# Editing a nanobody against an RNI-like protein

The target, an RNI-like protein from Mortierellaceae: MESVERNKHHIKHLEIKSCAFGQSSTSARCEIISSIIKNSTLVTLDLVNSLIGDNEAVVLSEALKTNSTLATLGLEYNSIGDNGAVALSEALKTNSTLTTLNLTETSIGRNGAQALFESLKTNSTLTNLNLWGISVGEKGAVALSEALKTNSTLTILDLWGGWMESYGAEVLSEALKTNSTLITLELGDNLIGPDGAVALSEALKTNSTLTTLGLESNSIGDSGAQALSDVLKTNSSLIALNLRENSIGPNGAQALSEALKTNSTLTA

The starting binder, a nanobody: QVQLQESGGGLVQAGGSLRLSCAASGSTVSLVNVTWYRQAPGKQREWVATMGSNGSTDYASSVEGRFTLSRDNAKNTVYLQMNSLKPEDTAVYYCNLLEWQRQYWGQGTQVTVSS

A model of the two together, with the target as the first chain:
Amino acid sequence: MESVERNKHHIKHLEIKSCAFGQSSTSARCEIISSIIKNSTLVTLDLVNSLIGDNEAVVLSEALKTNSTLATLGLEYNSIGDNGAVALSEALKTNSTLTTLNLTETSIGRNGAQALFESLKTNSTLTNLNLWGISVGEKGAVALSEALKTNSTLTILDLWGGWMESYGAEVLSEALKTNSTLITLELGDNLIGPDGAVALSEALKTNSTLTTLGLESNSIGDSGAQALSDVLKTNSSLIALNLRENSIGPNGAQALSEALKTNSTLTA
Amino acid sequence: QVQLQESGGGLVQAGGSLRLSCAASGSTVSLVNVTWYRQAPGKQREWVATMGSNGSTDYASSVEGRFTLSRDNAKNTVYLQMNSLKPEDTAVYYCNLLEWQRQYWGQGTQVTVSS
């Protein structure tokens, strides 16, 4: 569905969803995708739930290497796996115009996530990467940490459901001590636990650029809440901290309440 | 309405095998990622294995080589074959799926591995 109503000859935004496009053959989808991206006037392409698998992702990725107009690419709810993610990562190493990539609920696993994070070491234009529901795991967390130590352009990263666990939080926390460009980090449902919350609290003692941290459903508990409360007494950059559904009892809630008496920057 | 029902748990001796089933209704298992988790008493839930909608499989290092995922699309069911079971595998096993940014969980099935 086109989102621009004024003049169809100057289309900059195109949305294609699960309709007749998904019913066409792989060969036809690949030809259509290649043709669409080679149109140098398109700024936004949304291919939500469009039966985009690895074959289509490879073709899309090759076209991205030479495209210089597309800024936003939505690939949510497709069956792209690790091979497609590797192809996208190779494209990101050379593409210099894409700023937003959404891969929510694709079939990318830990190897594909690792490849995407490795590409961030050389890509300097992507600012928003959405990997909601993508398994990141230990190797992905390490790759992300190494990338964030050098990448200075990514500002929004969504890793909800990434299975980072306390180890992944610990490794990521080390990168956050030196990264000064990431603004929003979503880590809901990552099995972080109290120990991971402690590690993230240590990073927040020195990180002064992260403003939004999502930690919903991480089993942080009272001891994790205590660690976060302690850092909130001195951190003045964090504006939003989502701790919903973390098994925080009265003791943890009291610790957070006490911290909020001295913290004047947290509003959510 | 998406519902998940696990089955196949039970008591088994170390070295033995069990096959767990996750039967789904209200969703199609070949169109989503289906994940097995487990939780032992007093411990945090841990990831075990995931079957992607594209049929790919991934396993936690603690079970790799011993556990195998499979899928029967006609029965809309994902299976976890668990071989060479150890006492450390004792837990309640849950299946989970994500659809349109919502999580759905089964009630769990108990696996007990005796020495």
């Amino acid at each position: 569905m086109e989102s621009v109503e004024r003049n169809k000859h100057h289309i900059k935004h195109l949305e294609i969803k699960s309709c007749a496009f998904g019913q066409s053959s792989t060969s036809a989808r690949c030809e259509i995708i290649s043709s669409i991206i080679k149109n140098s006037t398109l700024v936004t392409l949304d291919l939500v739930n469009s039966l985009i698998g690895d074959n289509e992702a490879v073709v899309l990725s090759e076209a991205l290497k030479t495209n210089s107009t597309l800024a936003t690419l939505g690939l949510e709810y497709n069956s792209i796996g690790d091979n497609g993610a590797v192809a996208l990562s190779e494209a990101l190493k050379t593409n210099s115009t894409l700023t937003t990539l959404n891969l929510t609920e694709t079939s990318i696993g830990r190897n594909g996530a690792q490849a995407l994070f490795e590409s961030l070491k050389t890509n300097s234009t992507l600012t928003n990467l959405n990997l909601w529901g993508i398994s990141v795991g230990e190797k992905g967390a390490v790759a992300l940490s190494e990338a964030l130590k050098t990448n200075s352009t990514l500002t929004i990263l969504d890793l909800w459901g990434g299975w980072m666990e306390s180890y992944g939080a610990e490794v990521l926390s080390e990168a956050l001590k030196t990264n000064s460009t990431l603004i929003t980090l979503e880590l809901g449902d990552n099995l972080i636990g109290p120990d991971g919350a402690v590690a993230l609290s240590e990073a927040l003692k020195t990180n002064s650029t992260l403003t939004t941290l999502g930690l919903e459903s991480n089993s942080i508990g009272d001891s994790g809440a205590q660690a976060l409360s302690d850092v909130l007494k001195t951190n003045s950059s964090l504006i939003a901290l989502n701790l919903r559904e973390n098994s925080i009892g009265p003791n943890g809630a009291q610790a957070l309440s006490e911290a909020l008496k001295t913290n004047s920057t947290l509003t959510a | 309405q998406v519902q998940l029902q696990e089955s196949g748990g039970g008591l088994v001796q170390a070295g033995g095998s069990l096959r767990l089933s996750c039967a789904a209704s209200g969703s199609t298992v070949s169109l989503v990622n289906v994940t097995w988790y487990r939780q032992a008493p007093g411990k945090q839930r841990e990831w075990v294995a995931t079957m992607g909608s594209n049929g790919s499989t991934d396993y936690a290092s603690s079970v790799e080589g011993r556990f195998t995922l499979s899928r029967d699309n006609a029965k809309n069911t994902v299976y976890l074959q668990m071989n060479s079971l150890k006492p450390e595998d004792t837990a309640v096993y849950y299946c989970n799926l994500l659809e349109w940014q919502r999580q759905y969980w089964g009630q769990g099935t108990q696996v007990t591995v005796s020495s």

The site lay mostly on target loops, between Val48 and Ser219. Residues are numbered sequentially along each chain, not by an antibody scheme. All structures and changes in binding described here were computed, not measured. Each variant was made from, and compared with, the best design so far, called the template.

## Around the three binding loops

The first variant was N54S+Q103G. In CDR2, Asn54 had rested on target Ser107; in CDR3, Gln103 had lain against target Trp160 and hydrogen-bonded to Asp189. The variant was predicted to perform far worse than the template. No reliable pose emerged, so the cost of shortening either side chain remained unclear.

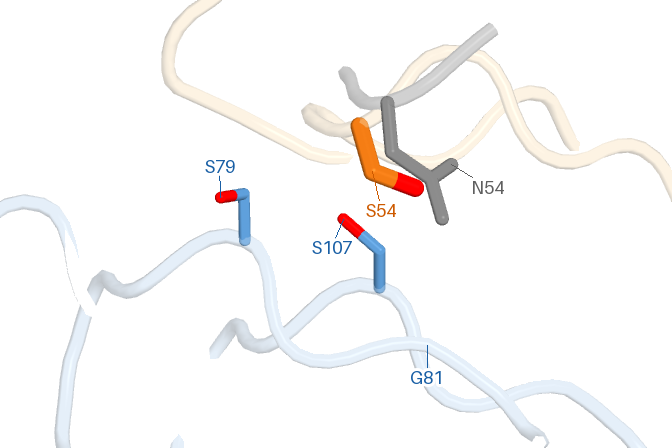
N54S near target Ser79, Gly81 and Ser107, with the old side chain gray, the new one orange and target residues blue. The close-ups each come from a single predicted structure, whose polar contacts are dashed; the description keeps to bonds found in a majority of the models.

In N33R+D58E, CDR1's Asn33 gave up hydrogen bonds to target Ser107 and the Thr106 backbone, while CDR2's Asp58 had formed a salt bridge with target Arg110. With these edits, the binder ranked above the template in predicted binding and replaced it. Arg33 lay against target Gly133 and Trp163, hydrogen-bonding to the Gly133 backbone. Glu58 kept the salt bridge, packed against target Gly109 and Arg110, and added hydrogen bonds to Ser135 and the Arg110 backbone. Longer reach probably helped, though neither edit was tested alone.

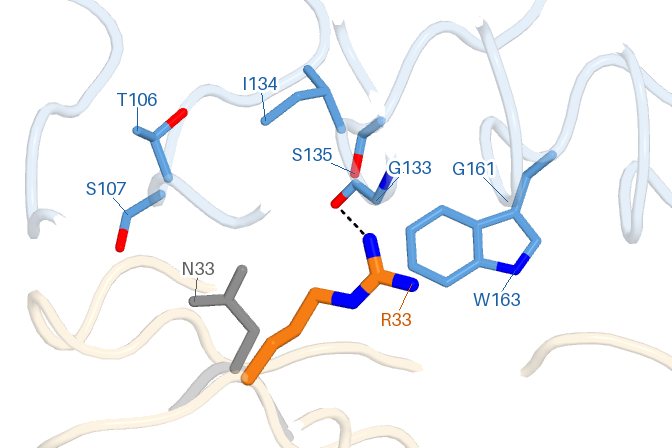
N33R among target Thr106, Ser107, Gly133 and Trp163.

W100G+Q101M altered CDR3. Trp100 had covered target Asn49 and Tyr77, while Gln101 had touched target Thr104 and Trp132 and hydrogen-bonded to Tyr77 and, through its backbone, Glu105. The prediction classed this variant as strongly affinity-reducing, with no dependable pose. Losing a broad aromatic surface, a polar amide or both could explain this.

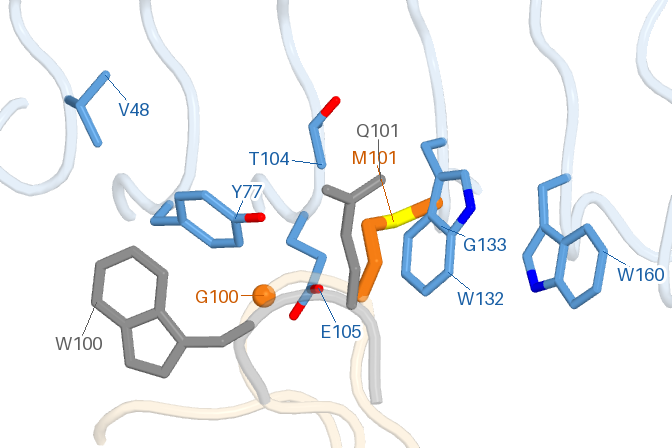
W100G+Q101M overlaid on the template's pose, near target Tyr77, Thr104, Glu105 and Trp132.

## CDR1 and the surface around target Trp163

T35R+E58D replaced Thr35, which sat against target Trp163, and shortened Glu58, the partner of target Arg110. Taken together, the edits appeared to disfavor computed binding heavily, and the complex could not be modelled with confidence. Asp58 had served in the starting design, so crowding by Arg35 was the likelier cause.

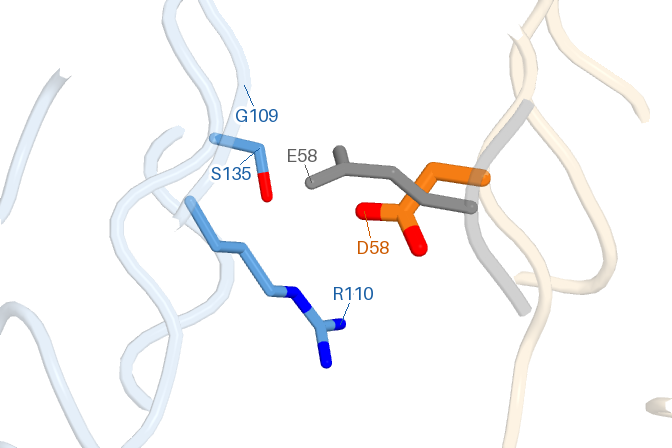
E58D beside target Gly109, Arg110 and Ser135.

R33Y+E58W put aromatic rings in place of Arg33, which touched target Gly133 and Trp163, and Glu58, which paired with target Arg110. Predicted binding deteriorated sharply, leaving no trustworthy pose. Tryptophan cannot form a salt bridge, and tyrosine may have been unable to reproduce arginine's backbone hydrogen bond.

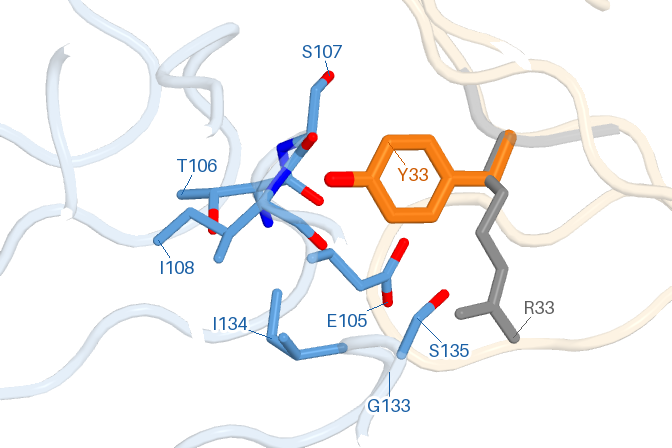
R33Y overlaid on the template's pose, near target Thr106, Ser107 and Gly133.

T35Y+Q101M changed the threonine against target Trp163 and the glutamine bonded to target Tyr77. This variant was expected to perform much worse than the template, and its placement was uncertain. Tyrosine, like arginine, may have been too large for position 35, but Q101M could also have been responsible.

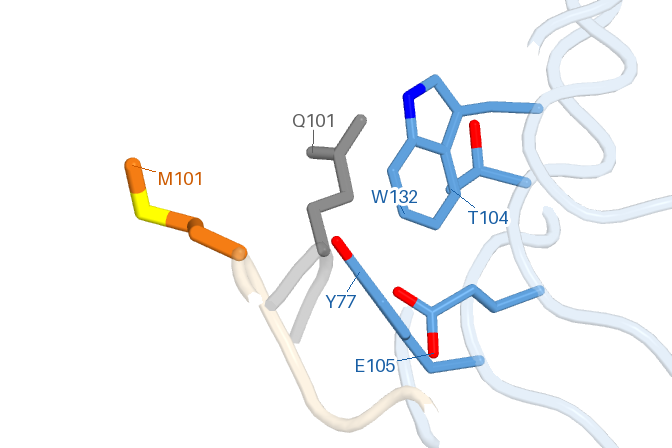
Q101M overlaid on the template's pose, among target Tyr77, Thr104, Glu105 and Trp132.

R33W+Y59N replaced Arg33, beside target Gly133 and Trp163, and CDR2's Tyr59, whose backbone hydrogen-bonded to target Arg110. The modelled binder ranked far below the template and found no convincing pose. Asparagine could in principle keep a backbone bond, which pointed tentatively to the rigid ring at position 33.

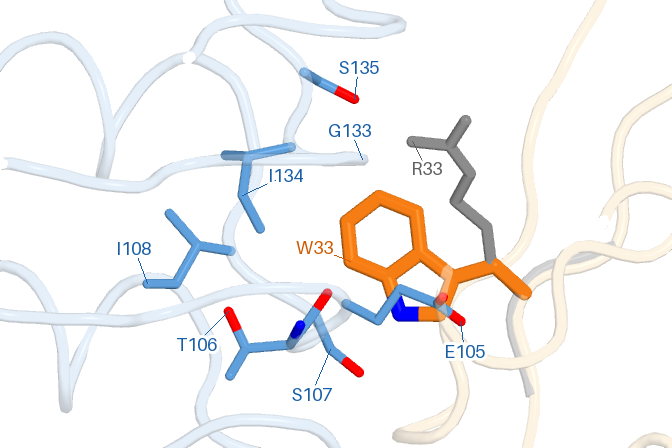
R33W overlaid on the template's pose, near target Thr106, Ser107 and Gly133.

## CDR3 and the surface around target Trp132

Y59H+L98K changed Tyr59, with its backbone bond to target Arg110, and CDR3's Leu98, which lay on target Trp132. The pair was classed as severely reducing predicted affinity, and no pose was secure. Burying lysine's charge in a hydrophobic contact may have been costly.

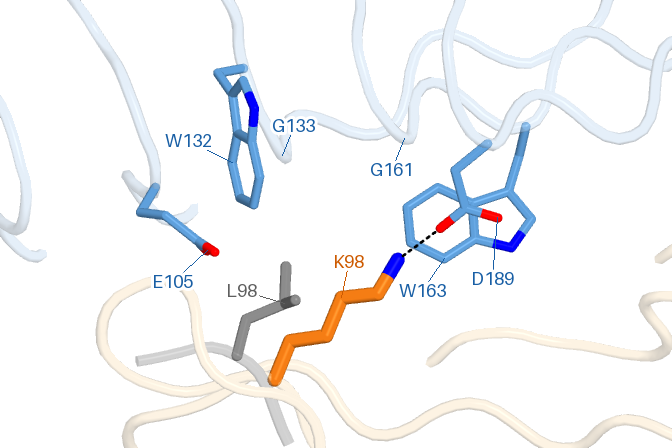
L98K near target Glu105, Trp132, Gly133 and Trp163.

G52S+L98E enlarged CDR2's Gly52, which only grazed target Ser107, and put an acid in place of the leucine on target Trp132. Together, these edits appeared strongly unfavorable to modelled binding, again without a reliable pose. Poor results with both charges suggested that position 98 preferred a nonpolar side chain.

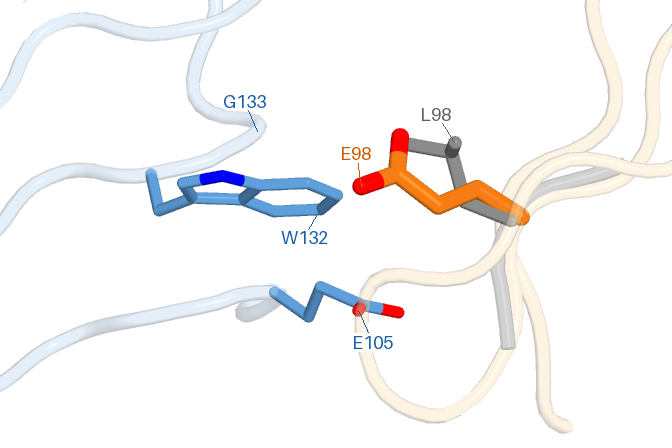
L98E overlaid on the template's pose, near target Glu105, Trp132 and Gly133.

Q101M+Q103N replaced Gln101, bonded to target Tyr77, and Gln103, which in this template only brushed target Trp160 and Asp189. Computed binding fell steeply, and the pose was unresolved. Every variant carrying Met101 had fared badly, suggesting that glutamine's amide mattered, although Q101M was never isolated.

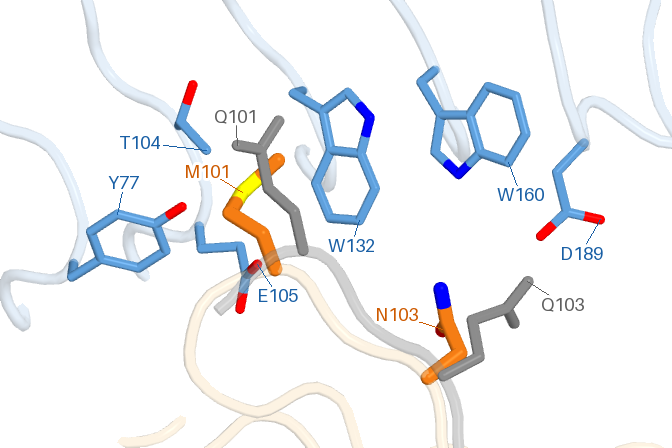
Q101M+Q103N overlaid on the template's pose, near target Tyr77, Trp132, Trp160 and Asp189.

Y59F+L98G removed the hydroxyl from Tyr59, whose backbone met target Arg110, and the side chain from Leu98, which met target Trp132. The variant was predicted to bind far less well than the template and had no credible pose. With the change at 59 so conservative, lost leucine packing seemed the more plausible cause.

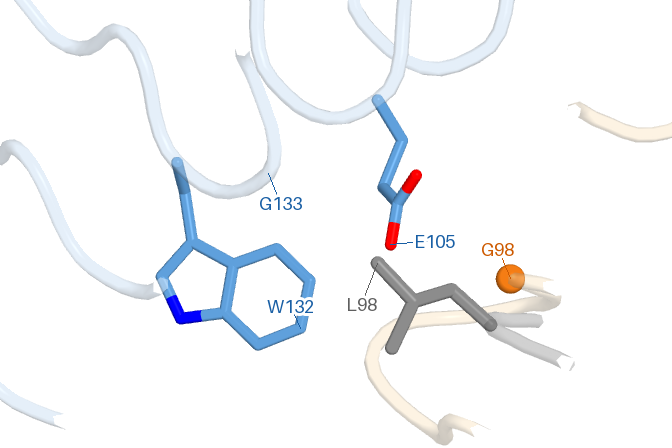
L98G near target Glu105, Trp132 and Gly133.

## CDR2 and target Ser107 to Arg110

T50V+Y59E changed Thr50, which leaned on target Trp163, and Tyr59, the backbone partner of target Arg110. With this pair, the binder ranked above the template in the prediction and became the new template. Val50 and Glu59 kept the same contacts, so these did not explain the gain. Valine's extra methyl may have suited the tryptophan ring, or glutamate's charge the nearby arginine.

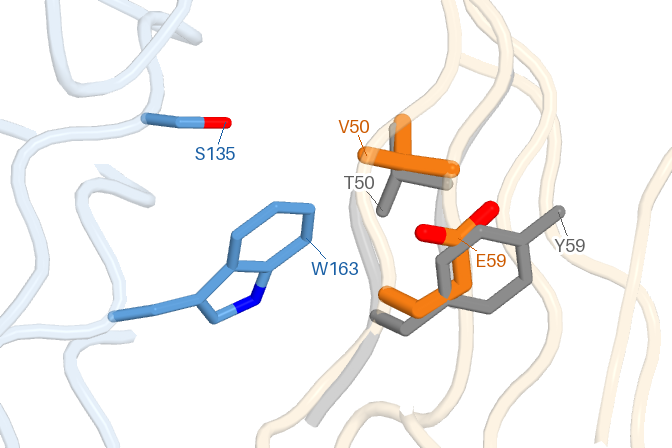
T50V+Y59E with target Ser135 and Trp163.

G52F+Q103S replaced Gly52, scarcely in contact with target Ser107, and Gln103, which now lay on target Trp160 and hydrogen-bonded to Asp189. The variant was classed as enhancing predicted affinity and was carried forward. Phe52 packed against target Ser107 and Gly109, whereas Ser103 merely skimmed Trp160. The binder's framework Trp47 gained contact with target Leu191 and lost it with Arg110. The new ring probably filled unused space, and Gln103's contacts seemed dispensable here.

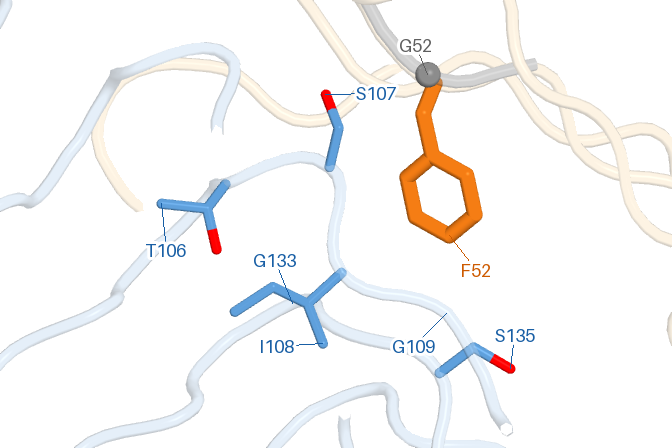
G52F beside target Ser107 and Gly109.

R33L+S56P replaced Arg33, by then hydrogen-bonded to the backbones of target Gly133 and Gly161 and resting on Trp163, and Ser56, at the fringe of target Ser107. As a pair, the edits appeared highly detrimental to predicted binding, and no firm pose was obtained. Leucine's side chain cannot donate hydrogen bonds, and proline may also have distorted CDR2.

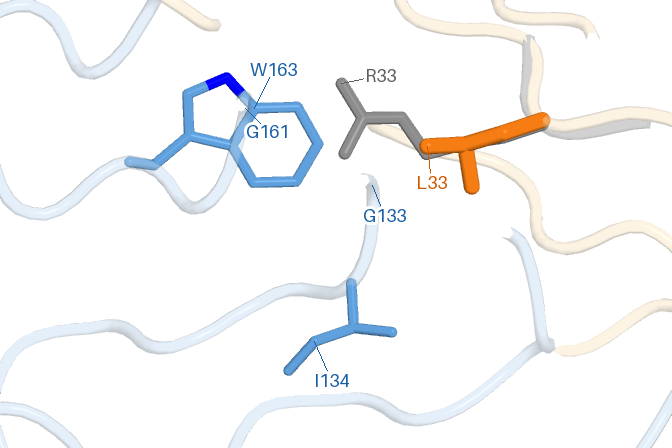
R33L overlaid on the template's pose, near target Gly133, Gly161 and Trp163.

F52T+E99Y exchanged the ring on target Ser107 and Gly109 for threonine and changed CDR3's Glu99, which hardly reached target Glu105. Predicted binding deteriorated, and the template was retained. Thr52 touched target Ser107 but not Gly109, Tyr99 remained peripheral, and binder Trp47 regained target Arg110. Reduced packing at 52 was a likely reason.

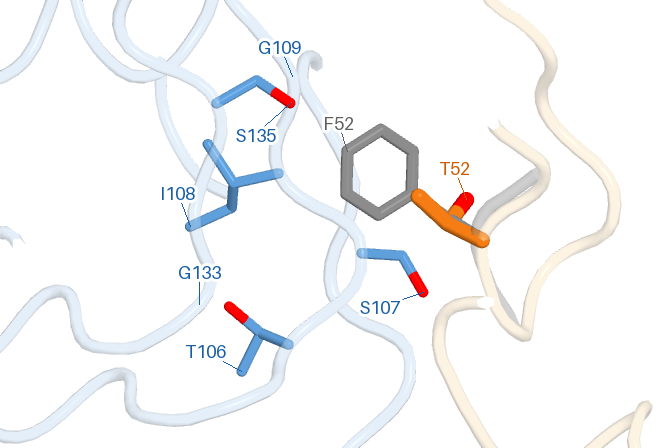
F52T beside target Ser107 and Gly109.

## What the target wants from a binder

The best design carried N33R+T50V+G52F+D58E+Y59E+Q103S. It had a confidently modelled interface and was predicted to bind far better than the start.

Its sequence: QVQLQESGGGLVQAGGSLRLSCAASGSTVSLVRVTWYRQAPGKQREWVAVMFSNGSTEEASSVEGRFTLSRDNAKNTVYLQMNSLKPEDTAVYYCNLLEWQRSYWGQGTQVTVSS

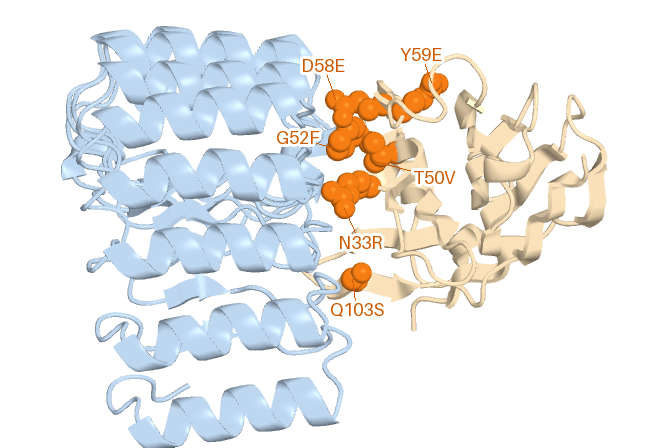
The final complex, with the target pale blue, the binder pale orange and side chains that differ from the start as orange spheres.

The predictions favored surrounding target Trp163 with the binder's compact Thr35 and Val50, aromatic Tyr37 and Trp47, and Arg33, a long hydrogen-bond donor that also reached the target backbone. In CDR2, they favored Glu58 against target Arg110, despite the like charge of target Asp82 nearby, and a ring at 52 over target Ser107 and Gly109. Ser53 and Asn54 hydrogen-bonded to target Ser107, while position 59 bonded through its backbone. In CDR3, they favored nonpolar Leu98 on target Trp132 and Trp160, aromatic Trp100 on target Asn49 and Tyr77, and polar Gln101 bonded to that tyrosine.

The predictions argued against aromatics or leucine at 33, bulk at 35, loss of the acid at 58, charge or glycine at 98, glycine at 100 and methionine at 101. Because every edit was made in a pair, each of these preferences remained an inference.